The binder covers a mixed surface on a DUF3168 domain-containing protein from Phycisphaerales: a stretch of β-sheet bearing several acidic side chains, the neighboring hydrophobic loops, and short helical segments. The starting design was a 69-residue minibinder with two helices lying against this surface.

Target sequence: MSAVVVRLANAVAAALNSEPLAPGLVAVREYMPLFDLGKIGADAQVIVSPGGLVVTPVSRSHAHFDFSVEISVQRRVSHEDTDQIDAMFGLVERIEDRLRQKELDSMPEAQWIGSEHEPFMPVEHLERMSVFTAVMTITYRVRRQTG

Starting binder: MDELARARQAKRVAFSRFQAQAEHIVRRLGRFGPRELEGNLFGLEFLYERFQRKLKAFEEAAEEERRRR

Predicted starting complex, target first:
Amino acid sequence: MSAVVVRLANAVAAALNSEPLAPGLVAVREYMPLFDLGKIGADAQVIVSPGGLVVTPVSRSHAHFDFSVEISVQRRVSHEDTDQIDAMFGLVERIEDRLRQKELDSMPEAQWIGSEHEPFMPVEHLERMSVFTAVMTITYRVRRQTG
Amino acid sequence: MDELARARQAKRVAFSRFQAQAEHIVRRLGRFGPRELEGNLFGLEFLYERFQRKLKAFEEAAEEERRRR
Repeated sequence: MSAVVVRLANAVAAALNSEPLAPGLVAVREYMPLFDLGKIGADAQVIVSPGGLVVTPVSRSHAHFDFSVEISVQRRVSHEDTDQIDAMFGLVERIEDRLRQKELDSMPEAQWIGSEHEPFMPVEHLERMSVFTAVMTITYRVRRQTG
Repeated sequence: MDELARARQAKRVAFSRFQAQAEHIVRRLGRFGPRELEGNLFGLEFLYERFQRKLKAFEEAAEEERRRR
């Protein structure tokens, strides 16, 4: 049986793939993604990676298990093509909307409790490498017995 | 306390991502083409800056927790 955070990353990727986010786009789970901007192509790339775990006791027999996953969204785009840049911001919003306050079909015991977006899109990625980069962190609470 | 613990973990994960990228670059040193090297270095810079933001957020959360005491 896979580790909980790995199952969560797989469940999130499956949720993102349950219907098209963009034509031909497939979210992929990776354990430790490398940010190689030279390999980002014309199709959007969405990578879901296991994040961390925080355990907080709430009683003698219960704890909160807060797992995070990281989602990176990258695509080769010209910094002068404002329509495509706007579309990438739209894709980031659609990813968050799909996950926010929704049950994961393959992991219904995971409850969405929050998301964090990078508020900054690296201008140098766009201007020097023609790559849009965004990263978000989604946190899920999985209730488990401690005992 | 949940907020401080989450900030600490976010900082740790961000550092781990930065470290993995740095190790990848070191392992491939001398085998990169120029564009490949440049892309990896921009990626490394992004991960470092992300770690710095998470570190600052953790430090602020820790300071706030101390004031509540």

All structures and outcomes here were computed rather than measured, with each change in binding reflecting how a predictive model judged the variant's interface. Each variant was made from the best design so far, called the template, and compared with it. Mutations were always in the binder.

## Position 42

Leucine in place of Phe42 was predicted to strengthen binding. On the second helix, phenylalanine had lain against the target's Leu37, Glu124, Arg128 and Met129, with a backbone hydrogen bond to His125. Leucine kept only Leu37, Arg128 and Met129, suggesting that a smaller aliphatic group fitted this greasy patch more comfortably. This variant became the template.

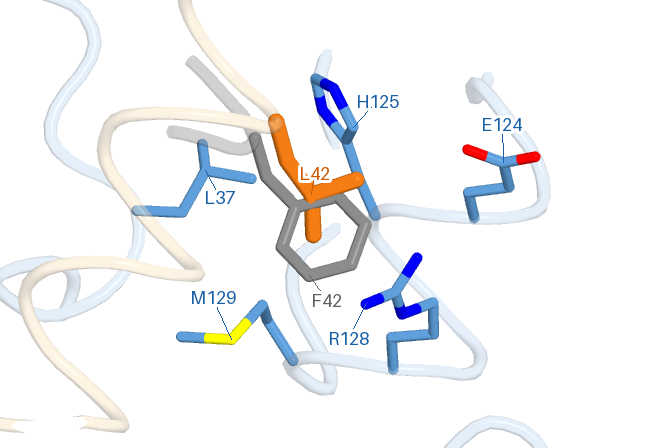
Leucine (orange) in place of Phe42 (gray), with the target's Leu37, Arg128 and Met129 in blue. Each close-up shows one of several predicted models, with close polar atoms joined by dashes; the discussion ignores those that don't recur across predictions.

## Positions 6 and 46

With histidine in place of Arg6 and tryptophan in place of Phe46, predicted affinity rose. On the first helix, His6 traded a salt bridge to the target's Asp66 for a hydrogen bond and shed a like-charge approach to its Arg141. Trp46 offered a broader ring to the target's Phe35, Glu118, Pro122 and Val135. Either could have helped, and both were carried forward.

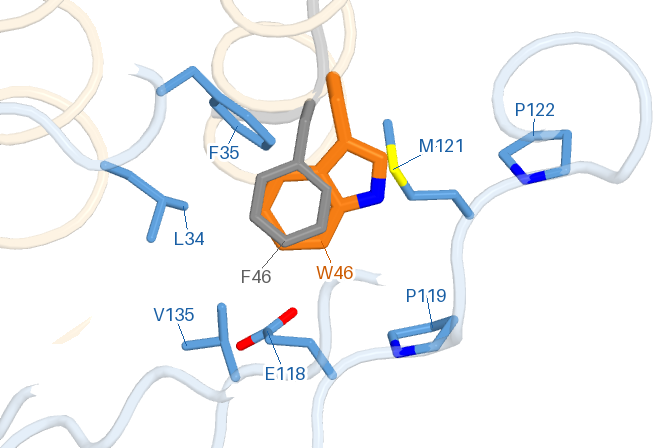
Tryptophan in place of Phe46, near the target's Phe35, Glu118, Pro122 and Val135.

## Position 53

Methionine in place of Arg53 was computed to be unfavorable. It still rested on the target's Pro119 but could not form the salt bridge to Glu118, so the positive charge probably mattered. The template kept arginine.

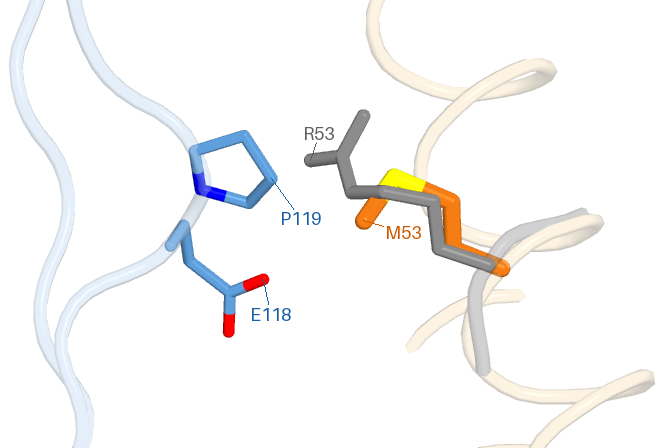
Methionine in place of Arg53, beside the target's Glu118 and Pro119.

## Positions 9 and 45

Tyrosine in place of Gln9, with threonine in place of Glu45, made the modelled interaction much weaker. Tyr9 met the same target residues as glutamine, Gly52 and Val54, and position 45 had no consistent partner before or after. The contacts left the loss unexplained, and both mutations were dropped.

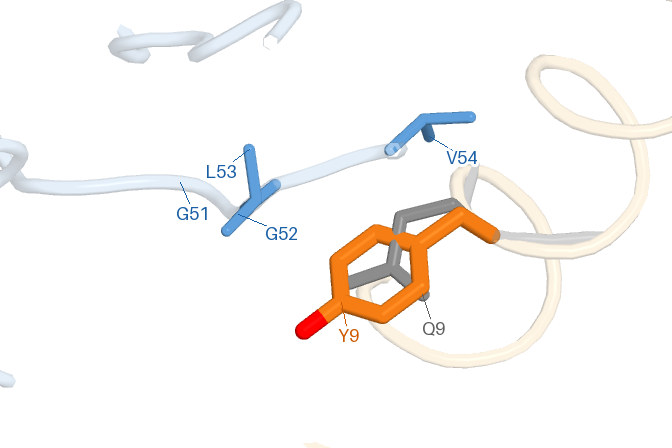
Tyrosine in place of Gln9, by the target's Gly52 and Val54.

## Positions 49 and 50

Predicted affinity fell sharply with isoleucine in place of Glu49 and histidine in place of Arg50. His50 hydrogen-bonded to the target's Glu118 but lost arginine's salt bridge to Glu70, while Ile49 only grazed the target's Pro122. A shorter, largely neutral side chain at 50 plausibly served this acidic patch less well. The template stood.

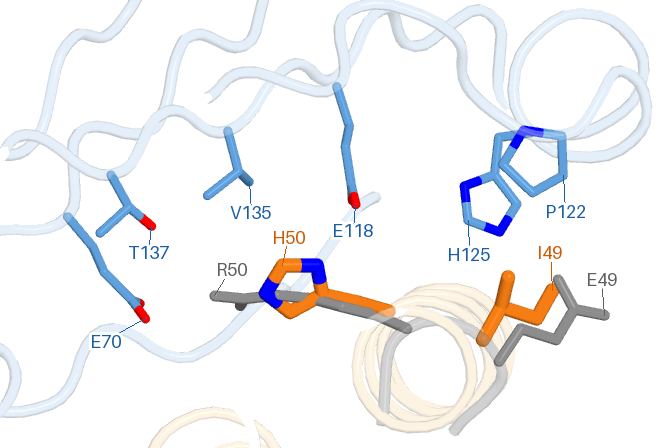
Isoleucine in place of Glu49 and histidine in place of Arg50, near the target's Glu70, Glu118 and Pro122.

## Positions 38 and 45

A variant with aspartate in place of Glu38 and tryptophan in place of Glu45 was predicted to bind more weakly. Aspartate kept the charge but lost the salt bridge to the target's Arg128, presumably for lack of reach. Trp45 found no lasting partner, and neither mutation was kept.

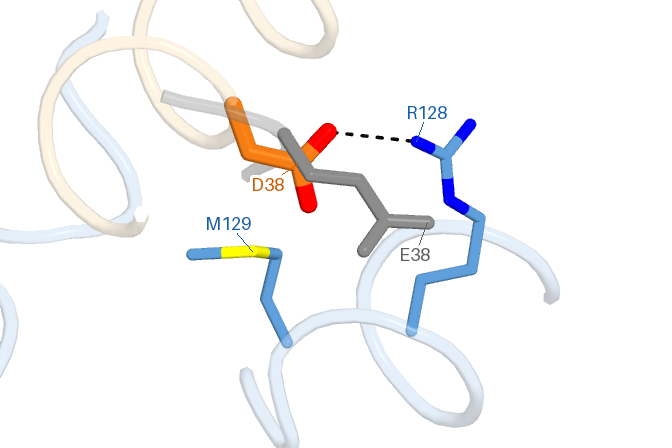
Aspartate in place of Glu38, near the target's Arg128 and Met129.

## Positions 13 and 36

Isoleucine in place of Val13 and arginine in place of Glu36 were together computed to be unfavorable. Ile13 sat more firmly on the target's Gly51 and Gly52, and Arg36 removed a like-charge approach to its Asp36 without finding a new partner. Those apparent gains did not explain the result, and the pair was discarded.

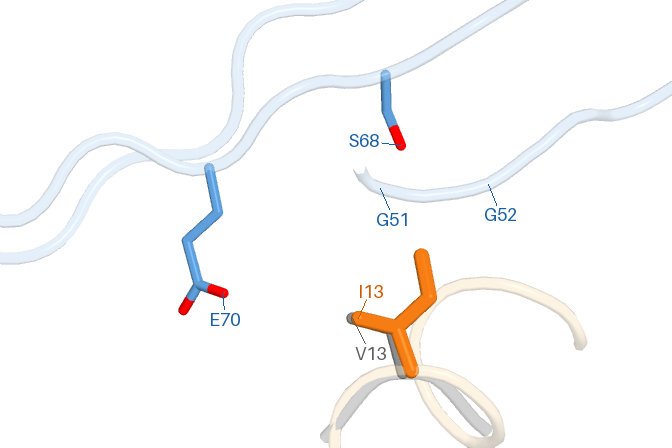
Isoleucine in place of Val13, by the target's Gly51 and Gly52.

## Positions 36 and 42

The modelled interaction got weaker with glutamine in place of Glu36 and asparagine in place of Leu42. Gln36 only brushed the target's Asp36 and Lys39. Asn42 kept the target's Met129 but lost Arg128, and its polar amide may have suited that patch poorly. The template was unchanged.

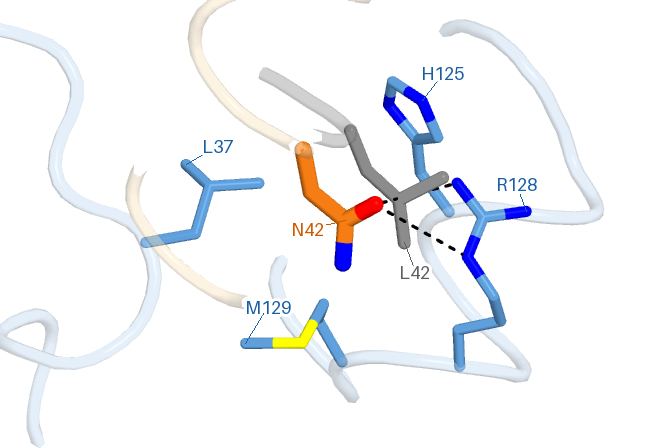
Asparagine in place of Leu42, near the target's Leu37, Arg128 and Met129.

## Positions 36 and 50

Methionine in place of Glu36, paired with asparagine in place of Arg50, was predicted to weaken binding. Met36 settled against the target's Gly38, but Asn50 lost the salt bridge to the target's Glu70 and scarcely reached Glu118. Losing that ion pair may again have been costly, and neither mutation was retained.

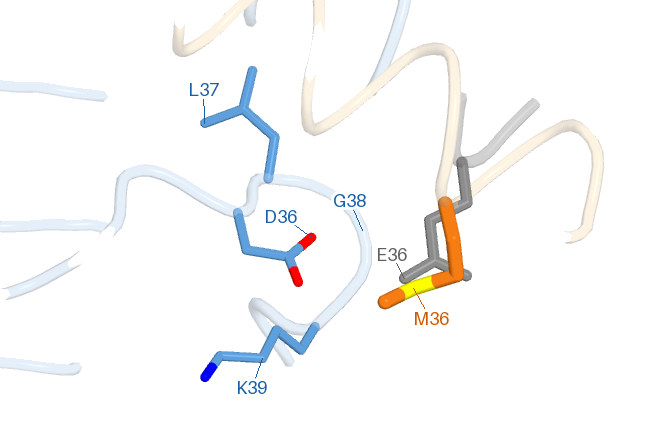
Methionine in place of Glu36, by the target's Asp36, Gly38 and Lys39.

## Position 43

Valine in place of Gly43 lowered predicted affinity. Where glycine had just skimmed the target's Phe35, valine pressed on both Phe35 and Leu37, and the binder's Leu47 lost its own contact with Phe35. The branched side chain may have crowded a close approach between helix and loop, so glycine stayed.

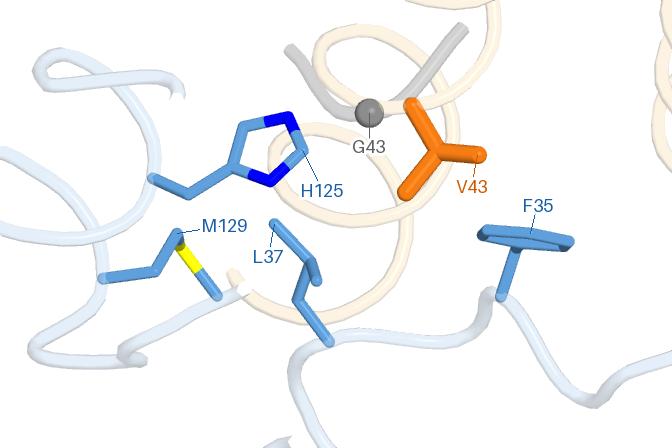
Valine in place of Gly43, against the target's Phe35 and Leu37.

## Positions 35 and 47

With valine in place of Arg35 and phenylalanine in place of Leu47, the binder was predicted to bind more tightly. Arg35 had no stable partner in the template, and valine lightly touched the target's Met129. Phe47 kept leucine's contact with the target's Phe35, now aromatic against aromatic, while the binder's Arg17 gained the target's Pro33. The ring pairing was a plausible contributor, though it was not tested alone. This variant became the template.

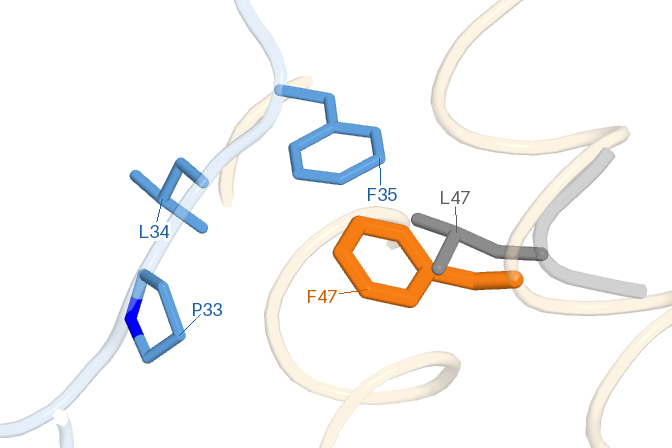
Phenylalanine in place of Leu47, beside the target's Pro33, Leu34 and Phe35.

## Positions 38 and 42

Tyrosine in place of Glu38 and glycine in place of Leu42 were predicted to weaken binding greatly. Tyr38 lay against the target's Arg128 without a salt bridge, and Gly42 gave up leucine's packing with the target's Leu37, Arg128 and Met129. The binder's Trp46 also lost the target's Phe35, suggesting a wider disturbance. Both mutations were dropped.

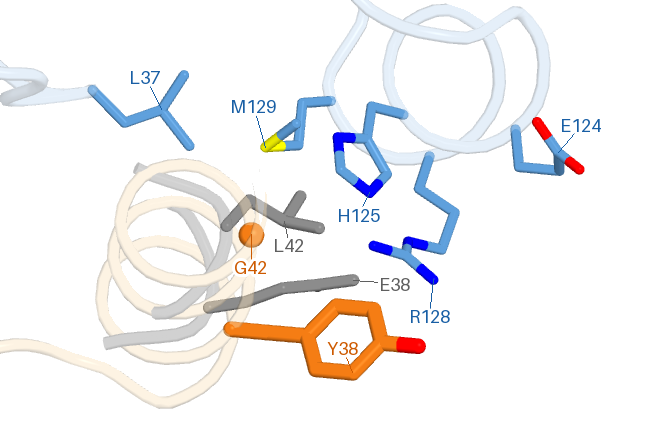
Tyrosine in place of Glu38 and glycine in place of Leu42, near the target's Leu37, Arg128 and Met129.

## Positions 36 and 54

Histidine in place of Glu36, with tyrosine in place of Lys54, was computed to be strongly unfavorable. In this template Glu36 formed a salt bridge with the target's Lys39, and Lys54 bridged to the target's Glu116 and Glu118. His36 lay against Gly38 and Lys39, and Tyr54 hydrogen-bonded to Glu118, apparently poor substitutes for the ion pairs. The template stood.

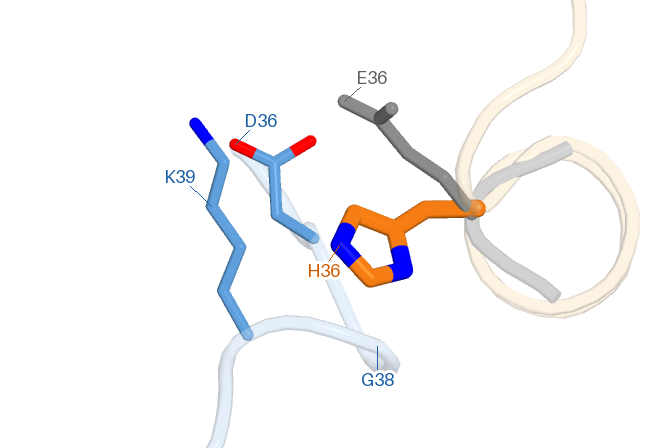
Histidine in place of Glu36, beside the target's Gly38 and Lys39.

## Positions 36 and 42 again

Predicted affinity fell steeply with tyrosine in place of Glu36 and alanine in place of Leu42. The binder could not be placed reliably, so no new contacts could be read. Removing both the charge facing the target's Lys39 and much of the hydrophobic bulk at 42 may have been responsible. The variant was set aside.

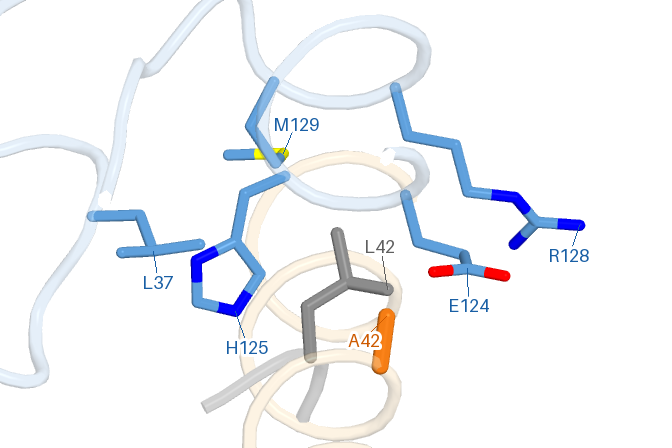
Alanine in place of Leu42, with the target's Leu37, Arg128 and Met129.

## Position 40

Tyrosine in place of Asn40 made the modelled interaction far weaker. Like asparagine, it hydrogen-bonded to the target's Asp36, and it added contact with Phe35 and Leu37, including a hydrogen bond to the Leu37 backbone. These richer contacts did not account for the loss, though the ring may have been too bulky beside the loop. Asparagine stayed.

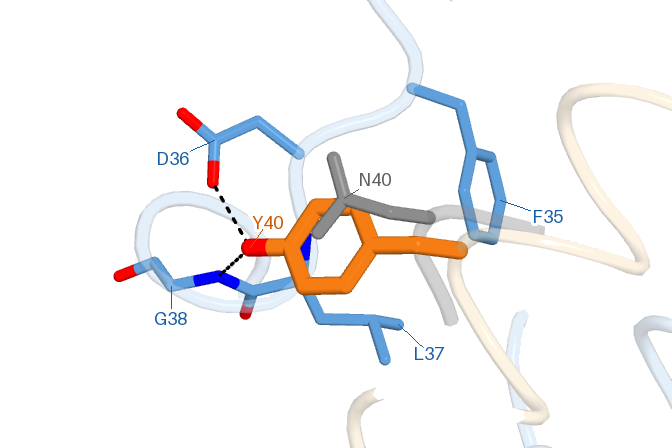
Tyrosine in place of Asn40, against the target's Phe35, Asp36 and Leu37.

## Positions 2 and 54

A variant with glutamine in place of Asp2 and leucine in place of Lys54 was predicted to bind much more weakly. Near the N-terminus, Gln2 exchanged a glancing contact with the target's Thr56 for a hydrogen bond to Asp66. Leu54 forfeited the salt bridges to the target's Glu116 and Glu118, probably the larger effect. Neither was carried forward.

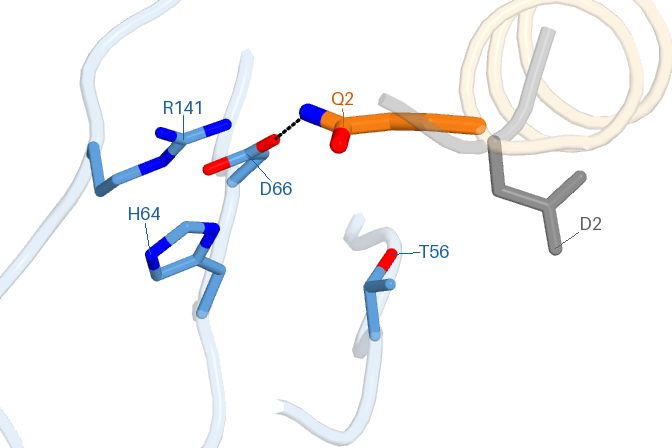
Glutamine in place of Asp2, near the target's Thr56 and Asp66.

## Position 36

Glutamine in place of Glu36, this time alone, was predicted to weaken binding. The neutral amide lost the salt bridge to the target's Lys39 and merely skimmed Leu37 and Gly38. That attraction seemed to outweigh any repulsion from the target's Asp36, and the template kept glutamate.

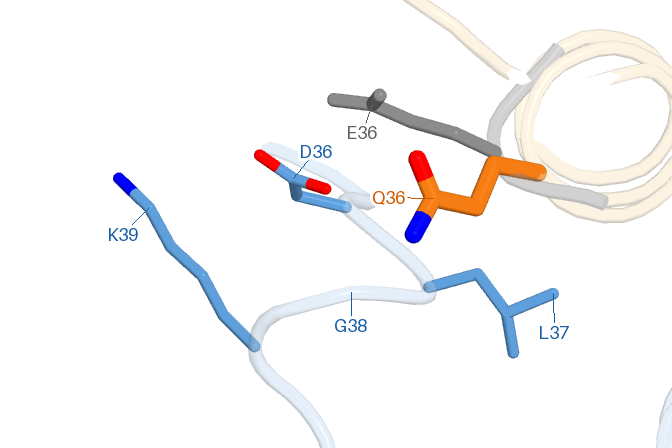
Glutamine in place of Glu36, near the target's Asp36, Leu37, Gly38 and Lys39.

## Positions 39 and 50

Alanine in place of Gly39 and serine in place of Arg50 were computed to be highly unfavorable. The new methyl group met the target's Leu37 and Met129, where glycine had made only light contact. Ser50 hydrogen-bonded to the target's Glu118 but lost the bridge to Glu70. Crowding, lost charge or both could have been responsible, and the pair was dropped.

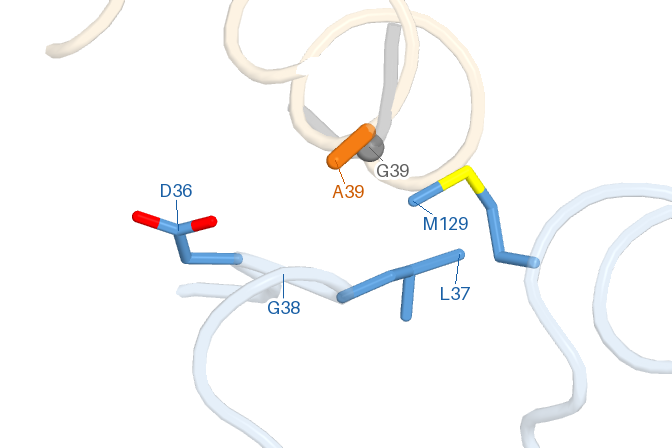
Alanine in place of Gly39, by the target's Leu37 and Met129.

## Positions 36 and 47

With aspartate in place of Glu36 and aspartate in place of Phe47, predicted affinity dropped heavily. Neither new side chain held a lasting contact: position 36 lost the target's Lys39, and position 47 lost its Phe35. The first was presumably too short, and the second too polar for an aromatic partner. The template was unchanged.

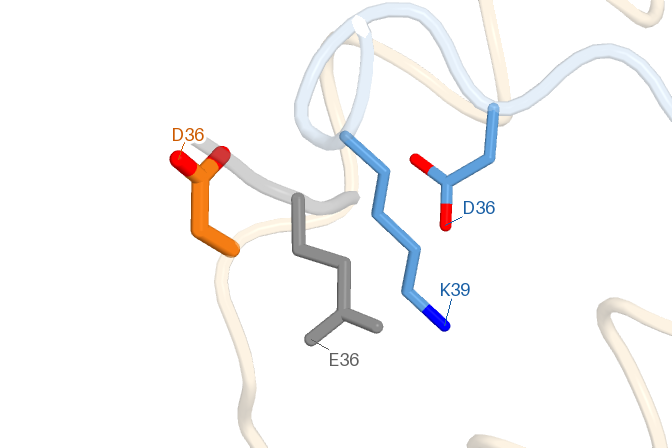
Aspartate in place of Glu36, near the target's Asp36 and Lys39.

## What the target wants

The best design carried His6, Val35, Leu42, Trp46 and Phe47. It was predicted to bind much more tightly than the starting design, with a confidently modelled interface.

Final binder: MDELAHARQAKRVAFSRFQAQAEHIVRRLGRFGPVELEGNLLGLEWFYERFQRKLKAFEEAAEEERRRR

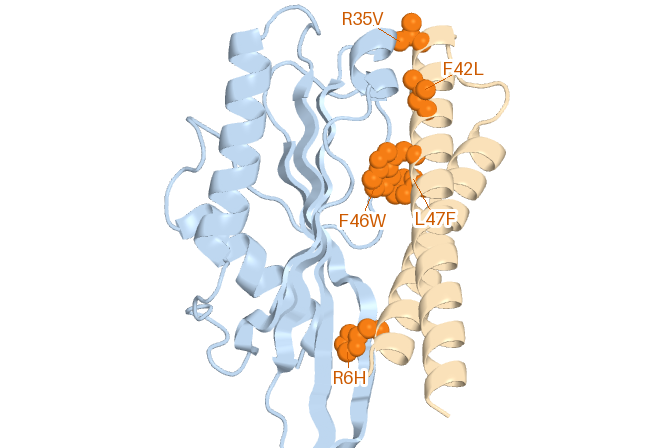
The final complex, with the target pale blue, the binder pale orange and the side chains that differ from the start as orange spheres.

The predictions favored a hydrophobic center on the binder's second helix: leucine at 42 against the target's Leu37, Arg128 and Met129, and aromatics at 46 and 47 around its Phe35, although each aromatic arrived with another mutation. On the first helix, His6 met the target's Val54 and Asp66, while the unvaried Arg17 and Gln21 held its Glu70 and Phe35, respectively.

Around that center, the predictions favored long, charged side chains. The binder's Arg50, Arg53 and Lys54 faced the target's acidic Glu70, Glu116 and Glu118, while the binder's Glu36 and Glu38 reached the target's Lys39 and Arg128. Single mutations supported this at 36 and 53; elsewhere the evidence came from pairs.

The predictions argued against neutralizing or shortening those charged residues, against tiny or polar side chains at 42, and against added bulk at Asn40, Gly43 and possibly Gly39, where extra contact with the target came with weaker predicted binding.